The binder lays two helices across one face of a bacterial nucleotidyltransferase domain-containing protein. That surface combines helices, strands and loops, with aromatic rings and alanines along one stretch and a cluster of positive charges farther on. All structures here are predictions, and the effect of each substitution is likewise computed rather than measured.

Target sequence: MKTCIVPLFTELISIAMKTVGLAEPLRDALAPLAAKITAAFAYGSVAKRSDTAISNIDLMVISDSVIYADVYAALEPVSSRLGRTVNPTVYRRQQLARRVKKGAAFTTRVLQQPKIWLIGSEDVLPA

Starting binder: GRITLRELLRMFDEILDYLLDEVISDEFEDYFQERISEFKKRSAKFVLYVKKKGKISEEEYQEVIRELREDFTEFVYRLLKEYEEMKKKRKQ

A model of the two together, with the target as the first chain:
Amino acid sequence: MKTCIVPLFTELISIAMKTVGLAEPLRDALAPLAAKITAAFAYGSVAKRSDTAISNIDLMVISDSVIYADVYAALEPVSSRLGRTVNPTVYRRQQLARRVKKGAAFTTRVLQQPKIWLIGSEDVLPA
Amino acid sequence: GRITLRELLRMFDEILDYLLDEVISDEFEDYFQERISEFKKRSAKFVLYVKKKGKISEEEYQEVIRELREDFTEFVYRLLKEYEEMKKKRKQ
């Protein structure tokens, strides 16, 4: 009956991963960069609680000095450990403000969604 | 000194952000933002791979710089060409 154990174990691991919050491991991964990050939050299916154990994790990161490659490298170990792709978008503060002012579709859509805050809060976002 | 891989990727990010913000019209922004994100990820992944290899020779380092610059140049060329073609189809 050894084959019955493997599917059940996989299911138990999936349930455990679903019930563990994602905010803490993501926040820990970003910690070396945190002093340089104005704001970071998850959005999309994860923040709406409609994700599955394999759904992508969408992040917004706002920083005047951290670039995409820095965030990618910091998140790669946690992405590997979770078995989930983490998709960061990195904006400078002025870049974000300009896109909000002009009504850029992606930016508007993201800022209107529920958010899981990793660094900062709603009050640092442009109105 | 010589440009670092991080500094090179920062320059790429700045140029690509300029194109998206100031050149590409709003109606095509989401499409090209996705293309740009794919390029940024590919470049970041390659640089991380190079860093994980440890020490590399000066010749290997210059080859990495050349490959990144070539990939970037080709990407920008194809992106702008695709943009102009999409604009022409919309006007027809």

Substitutions are always in the binder. Each variant is made from, and compared with, the parent sequence, meaning the best design so far.

In the starting binder, Arg10 touches target Ile67 and hydrogen-bonds to the target's Ser65 backbone, while Lys40 rests against target Tyr68. Would the p.Arg10His, p.Lys40Trp variant bind less well?

Result: Yes, far less well, by prediction. His10 has no lasting contact, perhaps being too short. Trp40 still meets Tyr68, but neighboring binder Lys41 loses that ring. Either substitution could be responsible.

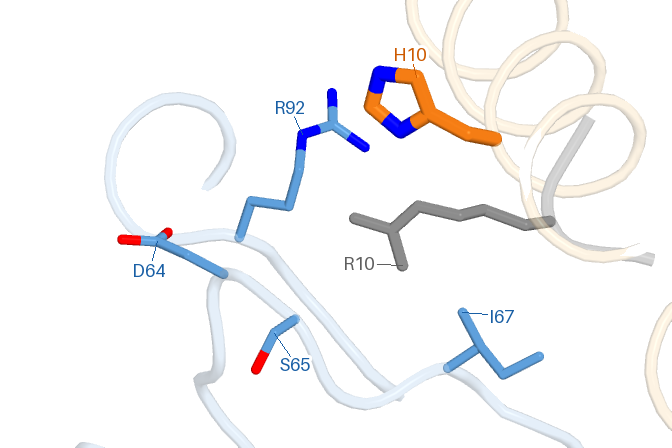
The p.Arg10His site near target Ser65, Ile67 and Arg92, with the old side chain gray, the new one orange and target residues blue. The close-ups each come from a single predicted structure, whose polar contacts are dashed; only those that persist from model to model count as bonds in the text.

Binder Leu9 grazes target Ile67 and Ala69, Asp26 forms a salt bridge with target Lys102, and Asp71 makes no lasting contact. Is the p.Leu9Ala, p.Asp26Pro, p.Asp71Ala variant a weaker or stronger partner?

Result: Weaker, the prediction suggests. None of the new residues holds the target, and salt bridges to target Arg92 and Arg99 vanish along with the one to Lys102. Lost charge pairing is a plausible cause.

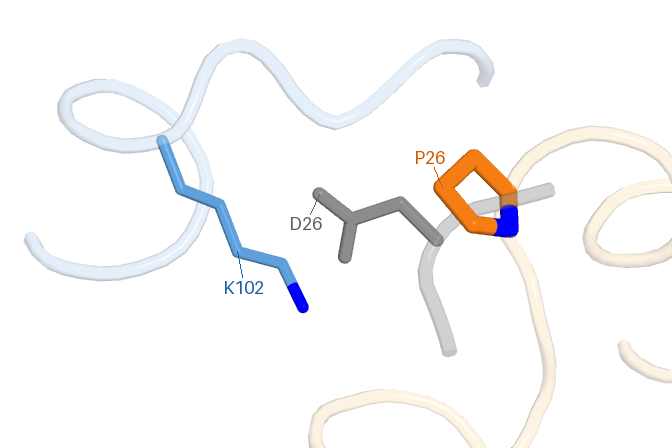
The p.Asp26Pro site beside target Lys102.

Binder Ala44 sits against target Tyr68, Ala69 and Tyr72, while Leu9 and Arg10 lie by target Ile67. Is it worth combining p.Leu9Tyr, p.Arg10His and p.Ala44Ile?

Result: Probably not; binding is predicted to fall steeply. Tyr9 reaches target Ala69 and His10 keeps Ile67, but both Ile44 and binder Lys41 lose Tyr68. A branched side chain may be too bulky where alanine fits.

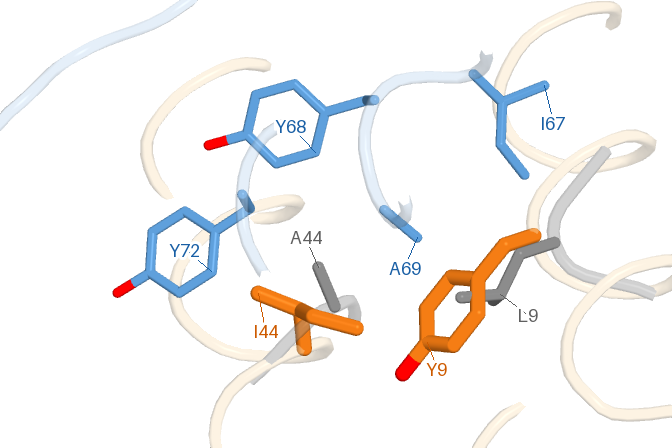
The p.Ala44Ile and p.Leu9Tyr sites with target Ile67, Tyr68, Ala69 and Tyr72.

Binder Gln33 hydrogen-bonds to target Tyr91 and Arg99 and touches Phe106. Leu20 leans on target Arg99, and Lys45 on target Tyr72. Do p.Leu20Ala, p.Gln33Met and p.Lys45Leu weaken or strengthen the grip?

Result: They weaken it greatly in the model. Leu45 keeps Tyr72 and Met33 lies against Tyr91 and Phe106, but glutamine's hydrogen bonds are gone and Ala20 only skims Arg99. Both losses may contribute.

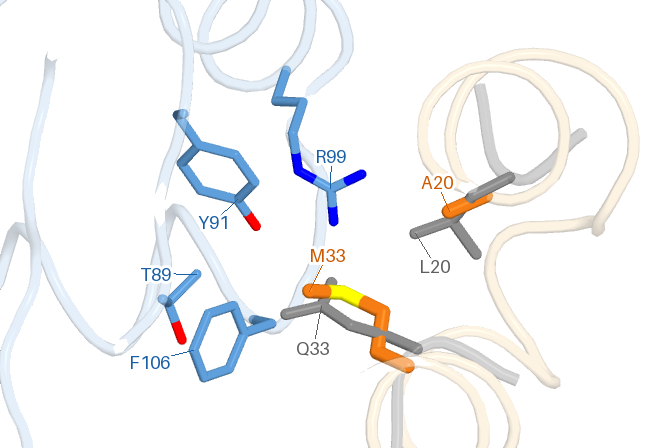
The p.Gln33Met and p.Leu20Ala sites with target Tyr91, Arg99 and Phe106.

Binder Asp17 pairs with target Arg92 and touches Gln95; Arg10 meets target Ser65 and Ile67, and Lys40 target Tyr68. Is the p.Arg10Tyr, p.Asp17Glu, p.Lys40Glu variant predicted to strengthen or weaken binding?

Result: It is predicted to weaken it sharply. Tyr10 touches target Ile67 and Arg92 but loses the Ser65 bond, Glu17 adds a salt bridge to target Arg98, and Glu40 keeps Tyr68. These contacts do not readily explain so large a fall.

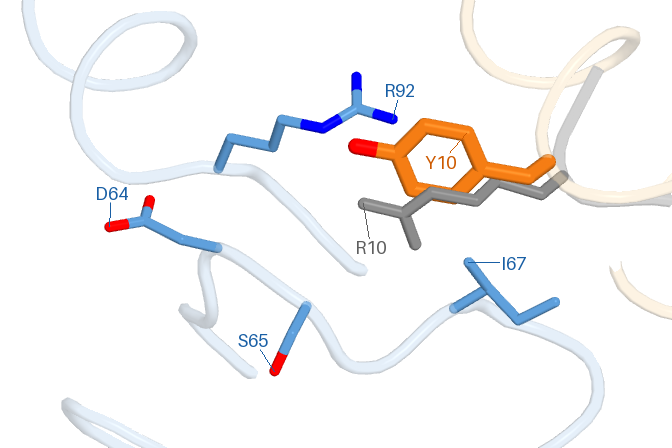
The p.Arg10Tyr site with target Ser65, Ile67 and Arg92.

Binder Ser37 has no lasting contact, and Lys41 lies against target Tyr68 and Tyr72. Would the p.Ser37Asn, p.Lys41Arg variant bind less well?

Result: No, it is predicted to bind better, and becomes the parent sequence. Asn37 hydrogen-bonds to target Thr89, while Arg41 keeps both tyrosines and bonds to target Asn87. Longer polar side chains probably suit this strand, though the credit cannot be divided.

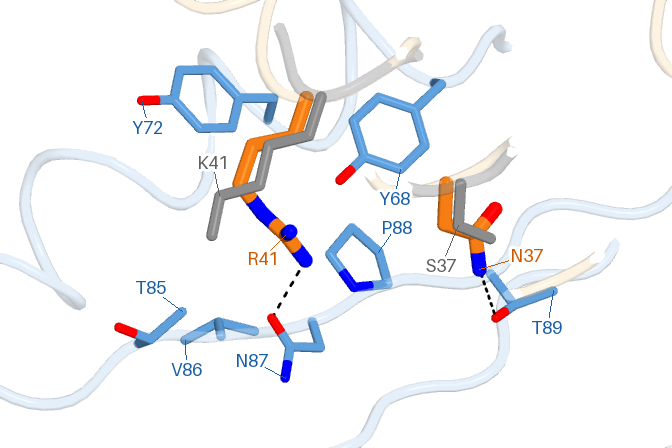
The p.Lys41Arg and p.Ser37Asn sites with target Tyr68, Tyr72, Asn87 and Thr89.

In the new parent sequence, Arg10 touches only target Ile67, and binder Ile65 makes no lasting contact. Is the p.Arg10Glu, p.Ile65Val variant a weaker or stronger partner?

Result: Neither, by prediction, so the parent sequence stays. Glu10 still touches Ile67, and Val65 stays clear of the target. A flexible side chain of either charge apparently serves at position 10.

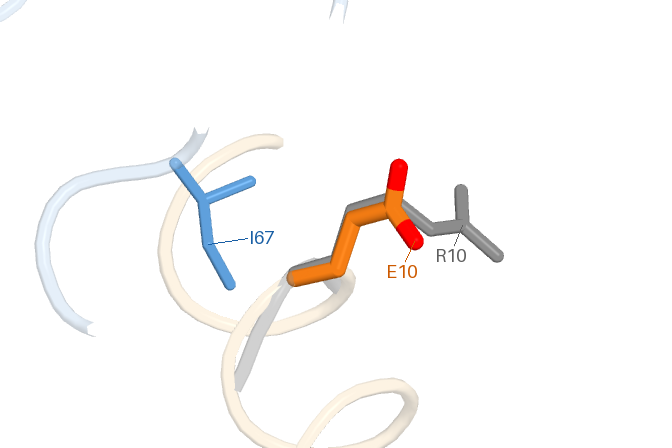
The p.Arg10Glu site beside target Ile67.

Binder Leu9 brushes target Ile67 and Ala69, Asp13 bonds to the target's Tyr68 backbone, and Ala44 nestles by both target tyrosines, Tyr68 and Tyr72. Are p.Leu9Lys, p.Asp13Glu and p.Ala44Lys worth making?

Result: Probably not; a large loss of binding is predicted. The binder cannot be placed reliably, so its new contacts are unknown. Long, charged lysines may fit poorly beside this largely nonpolar patch.

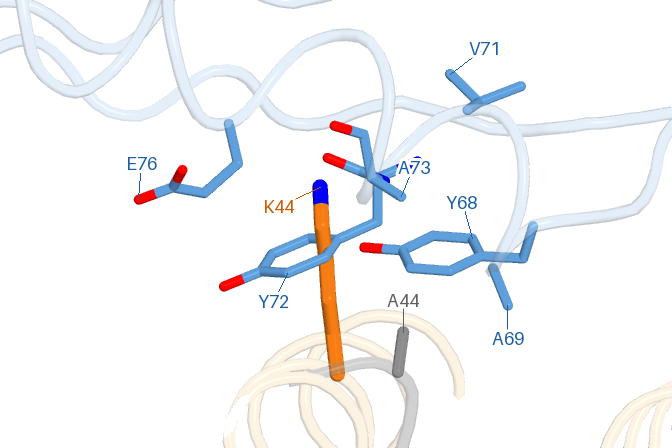
The p.Ala44Lys site, with the variant laid onto the earlier design's pose, near target Tyr68, Ala69 and Tyr72.

Binder Asp21 engages target Gln95, Arg98 and Arg99, with a backbone bond to Lys102. Ala44 meets target Tyr68, Ala69 and Tyr72. Do p.Asp21Gly and p.Ala44Phe loosen or tighten the grip?

Result: They loosen it markedly in the model. Gly21 keeps only the backbone bond. Phe44 trades Tyr68 for target Ala73, and binder Lys52 loses target Glu76. The ring may wedge the helix away while glycine sacrifices charge pairing.

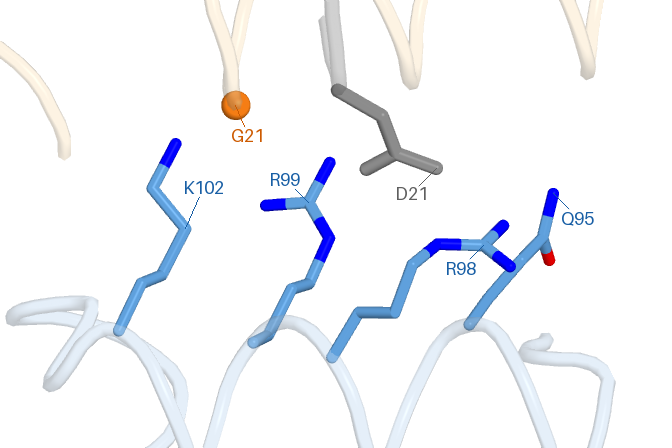
The p.Asp21Gly site with target Gln95, Arg98, Arg99 and Lys102.

Binder Arg10 touches target Ile67, and Asp13 bonds to the target's Tyr68 backbone. Is the p.Arg10Trp, p.Asp13Ile variant predicted to strengthen or weaken binding?

Result: It is predicted to weaken it. Both new residues touch Ile67, and Trp10 also meets target Ser65. Isoleucine's side chain cannot hydrogen-bond, and the added hydrophobic contact seemingly fails to compensate.

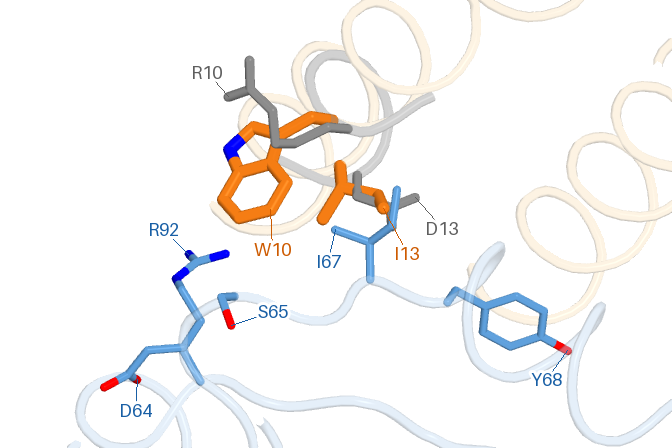
The p.Arg10Trp and p.Asp13Ile sites with target Ser65, Ile67 and Tyr68.

Binder Gln33 bonds to target Tyr91 and lies against it and Phe106. Arg41 contacts target Tyr68, Tyr72 and Asn87. Would the p.Gln33Asp, p.Arg41Leu variant bind less well?

Result: No, about as well by prediction, and the parent sequence stays. Asp33 keeps the Tyr91 bond and Leu41 both its tyrosines. The Asn87 bond therefore looks dispensable, at least in this combination.

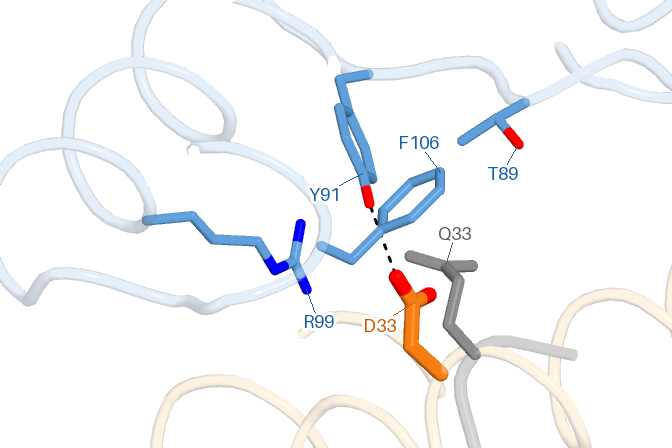
The p.Gln33Asp site with target Tyr91, Arg99 and Phe106.

Binder Arg6 pairs with target Asp70, touches Ile67 and bonds to the Ser65 backbone. Leu48 covers target Tyr72, Ala73 and Glu76. Is the p.Arg6Leu, p.Leu48Ala variant a weaker or stronger partner?

Result: Much weaker, the prediction suggests. Both replacements make only glancing contact. Leucine cannot supply arginine's polar bonds and alanine covers less surface, so two anchors are probably lost together.

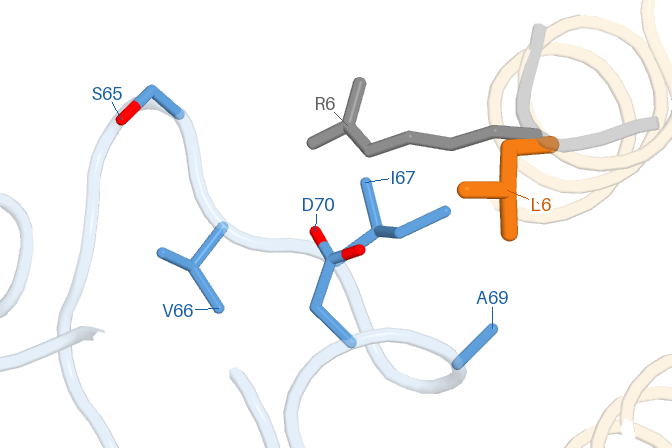
The p.Arg6Leu site with target Ser65, Ile67, Ala69 and Asp70.

Binder Glu29 touches target Ala104, while binder Ile56 and Glu70 have no lasting contacts. Are p.Glu29Asp, p.Ile56Leu and p.Glu70Asp worth making?

Result: Probably, yes. A gain in binding is predicted, and all three enter the parent sequence. Asp29 keeps Ala104, pairs with target Arg99 and bonds to the target backbone at Ala105 and Phe106, replacing binder Asp30 at the latter. The shorter acid seems better placed there. The other two stay off the interface, though they may help indirectly.

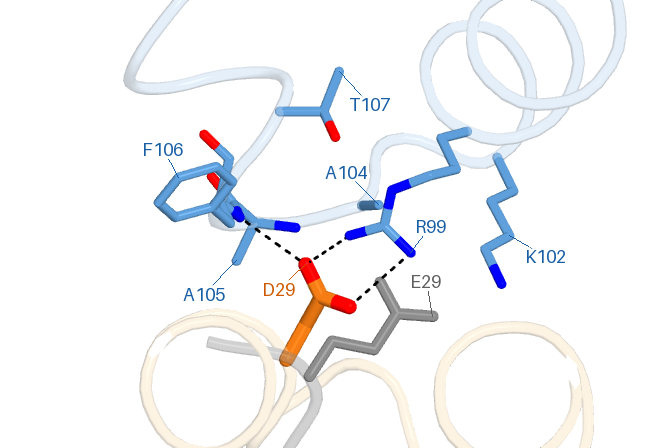
The p.Glu29Asp site with target Arg99, Ala104, Ala105 and Phe106.

In this parent sequence, Leu9 skims target Ile67 and Ala69, and Gln33 meets target Tyr91 and Phe106. Do p.Leu9Met and p.Gln33Asp weaken or strengthen the grip?

Result: They weaken it greatly in the model. Met9 touches Ala69, and Asp33 bonds to Tyr91 and pairs with target Arg99, but binder Asp29 loses target Ala104 and Ala105. Aspartate at 33, tolerated earlier, may now compete with Asp29; methionine could also be responsible.

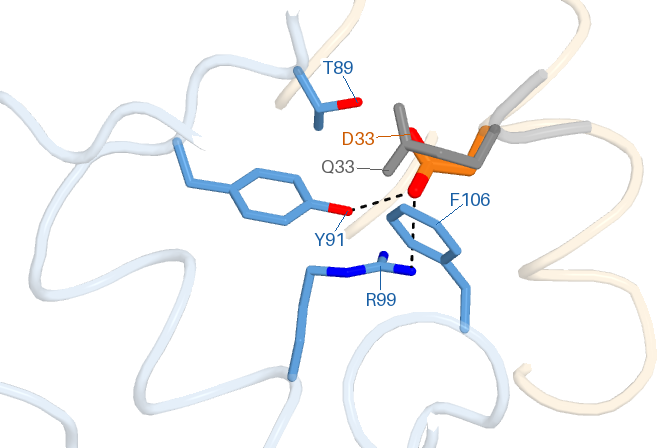
The p.Gln33Asp site with target Thr89, Tyr91, Arg99 and Phe106.

Binder Lys40 and Ala44 both touch target Tyr68, and Ala44 also meets Ala69 and Tyr72. Is the p.Lys40Phe, p.Ala44Thr variant predicted to strengthen or weaken binding?

Result: It is predicted to weaken it severely. Phe40 keeps Tyr68, but Thr44 loses it, and binder Arg10 comes near the like-charged target Arg92. Even threonine may be too large at 44, although the phenylalanine could share the blame.

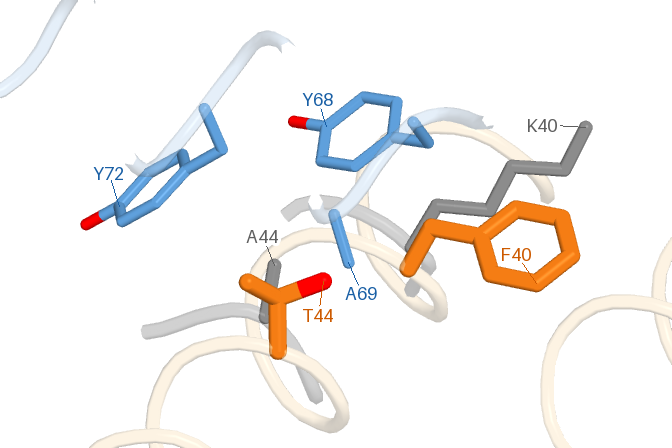
The p.Ala44Thr and p.Lys40Phe sites with target Tyr68, Ala69 and Tyr72.

Binder Asp30 pairs with target Arg109 and touches Phe106. Asp13 bonds to the target's Tyr68 backbone, and Gln33 to target Tyr91. Would the p.Asp13Glu, p.Asp30Pro, p.Gln33Asp variant bind less well?

Result: Yes, less well, by prediction. Glu13 adds a bond to the target's Ala69 backbone and Asp33 pairs with target Arg99, but Pro30 gives up Arg109 and may strain its helix. Binder Asn37 also shifts from target Thr89 to Pro88.

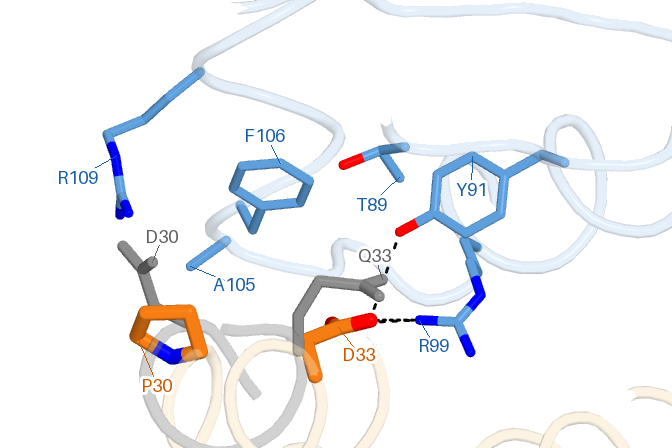
The p.Gln33Asp and p.Asp30Pro sites with target Tyr91, Arg99, Phe106 and Arg109.

Binder Asp30 and Gln33 both touch target Phe106, while bonding to target Arg109 and Tyr91 respectively. Is the p.Asp30Phe, p.Gln33Tyr variant a weaker or stronger partner?

Result: Weaker, the prediction suggests. Both rings meet Phe106, but Phe30 cannot form a salt bridge to Arg109. Tyr33 abandons Tyr91 for target Thr89, which binder Asn37 loses. Aromatic contact seems a poor exchange for the original polar pairings.

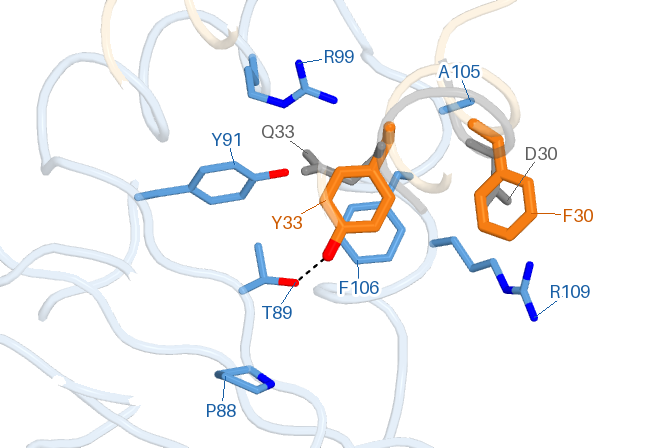
The p.Asp30Phe and p.Gln33Tyr sites with target Thr89, Tyr91, Phe106 and Arg109.

The best design carries p.Glu29Asp, p.Ser37Asn, p.Lys41Arg, p.Ile56Leu and p.Glu70Asp. It is predicted to bind far better than the starting binder, with a confidently modelled interface.

Final binder: GRITLRELLRMFDEILDYLLDEVISDEFDDYFQERINEFKRRSAKFVLYVKKKGKLSEEEYQEVIRELRDDFTEFVYRLLKEYEEMKKKRKQ

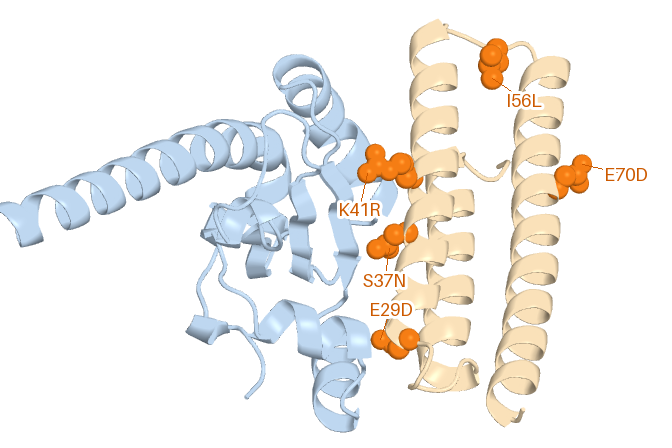
The whole final complex, with the target pale blue, the binder pale orange and side chains that differ from the start as orange spheres.

Since every variant combines substitutions, preferences at single positions remain inferences. The predictions favor binder acids at 17, 21, 29 and 30, facing target Arg92, Arg99 and Arg109, with a short aspartate at 29 to reach the backbone. They favor polar side chains at binder 13, 33 and 37, bonding to the target's Tyr68 backbone, Tyr91 and Thr89. Binder Arg6 and Lys52 answer target Asp70 and Glu76, and Leu20 lies against target Arg99.

Around target Tyr68 and Tyr72, the predictions favor a small alanine at binder 44, leucine at 48 and a side chain long enough to reach both rings at 41, where arginine or leucine can serve. Position 10 tolerates either charge. They weigh against enlarging Ala44, replacing Leu9 or Lys40, putting rings at 10 and trading salt bridges or hydrogen bonds for hydrophobic bulk.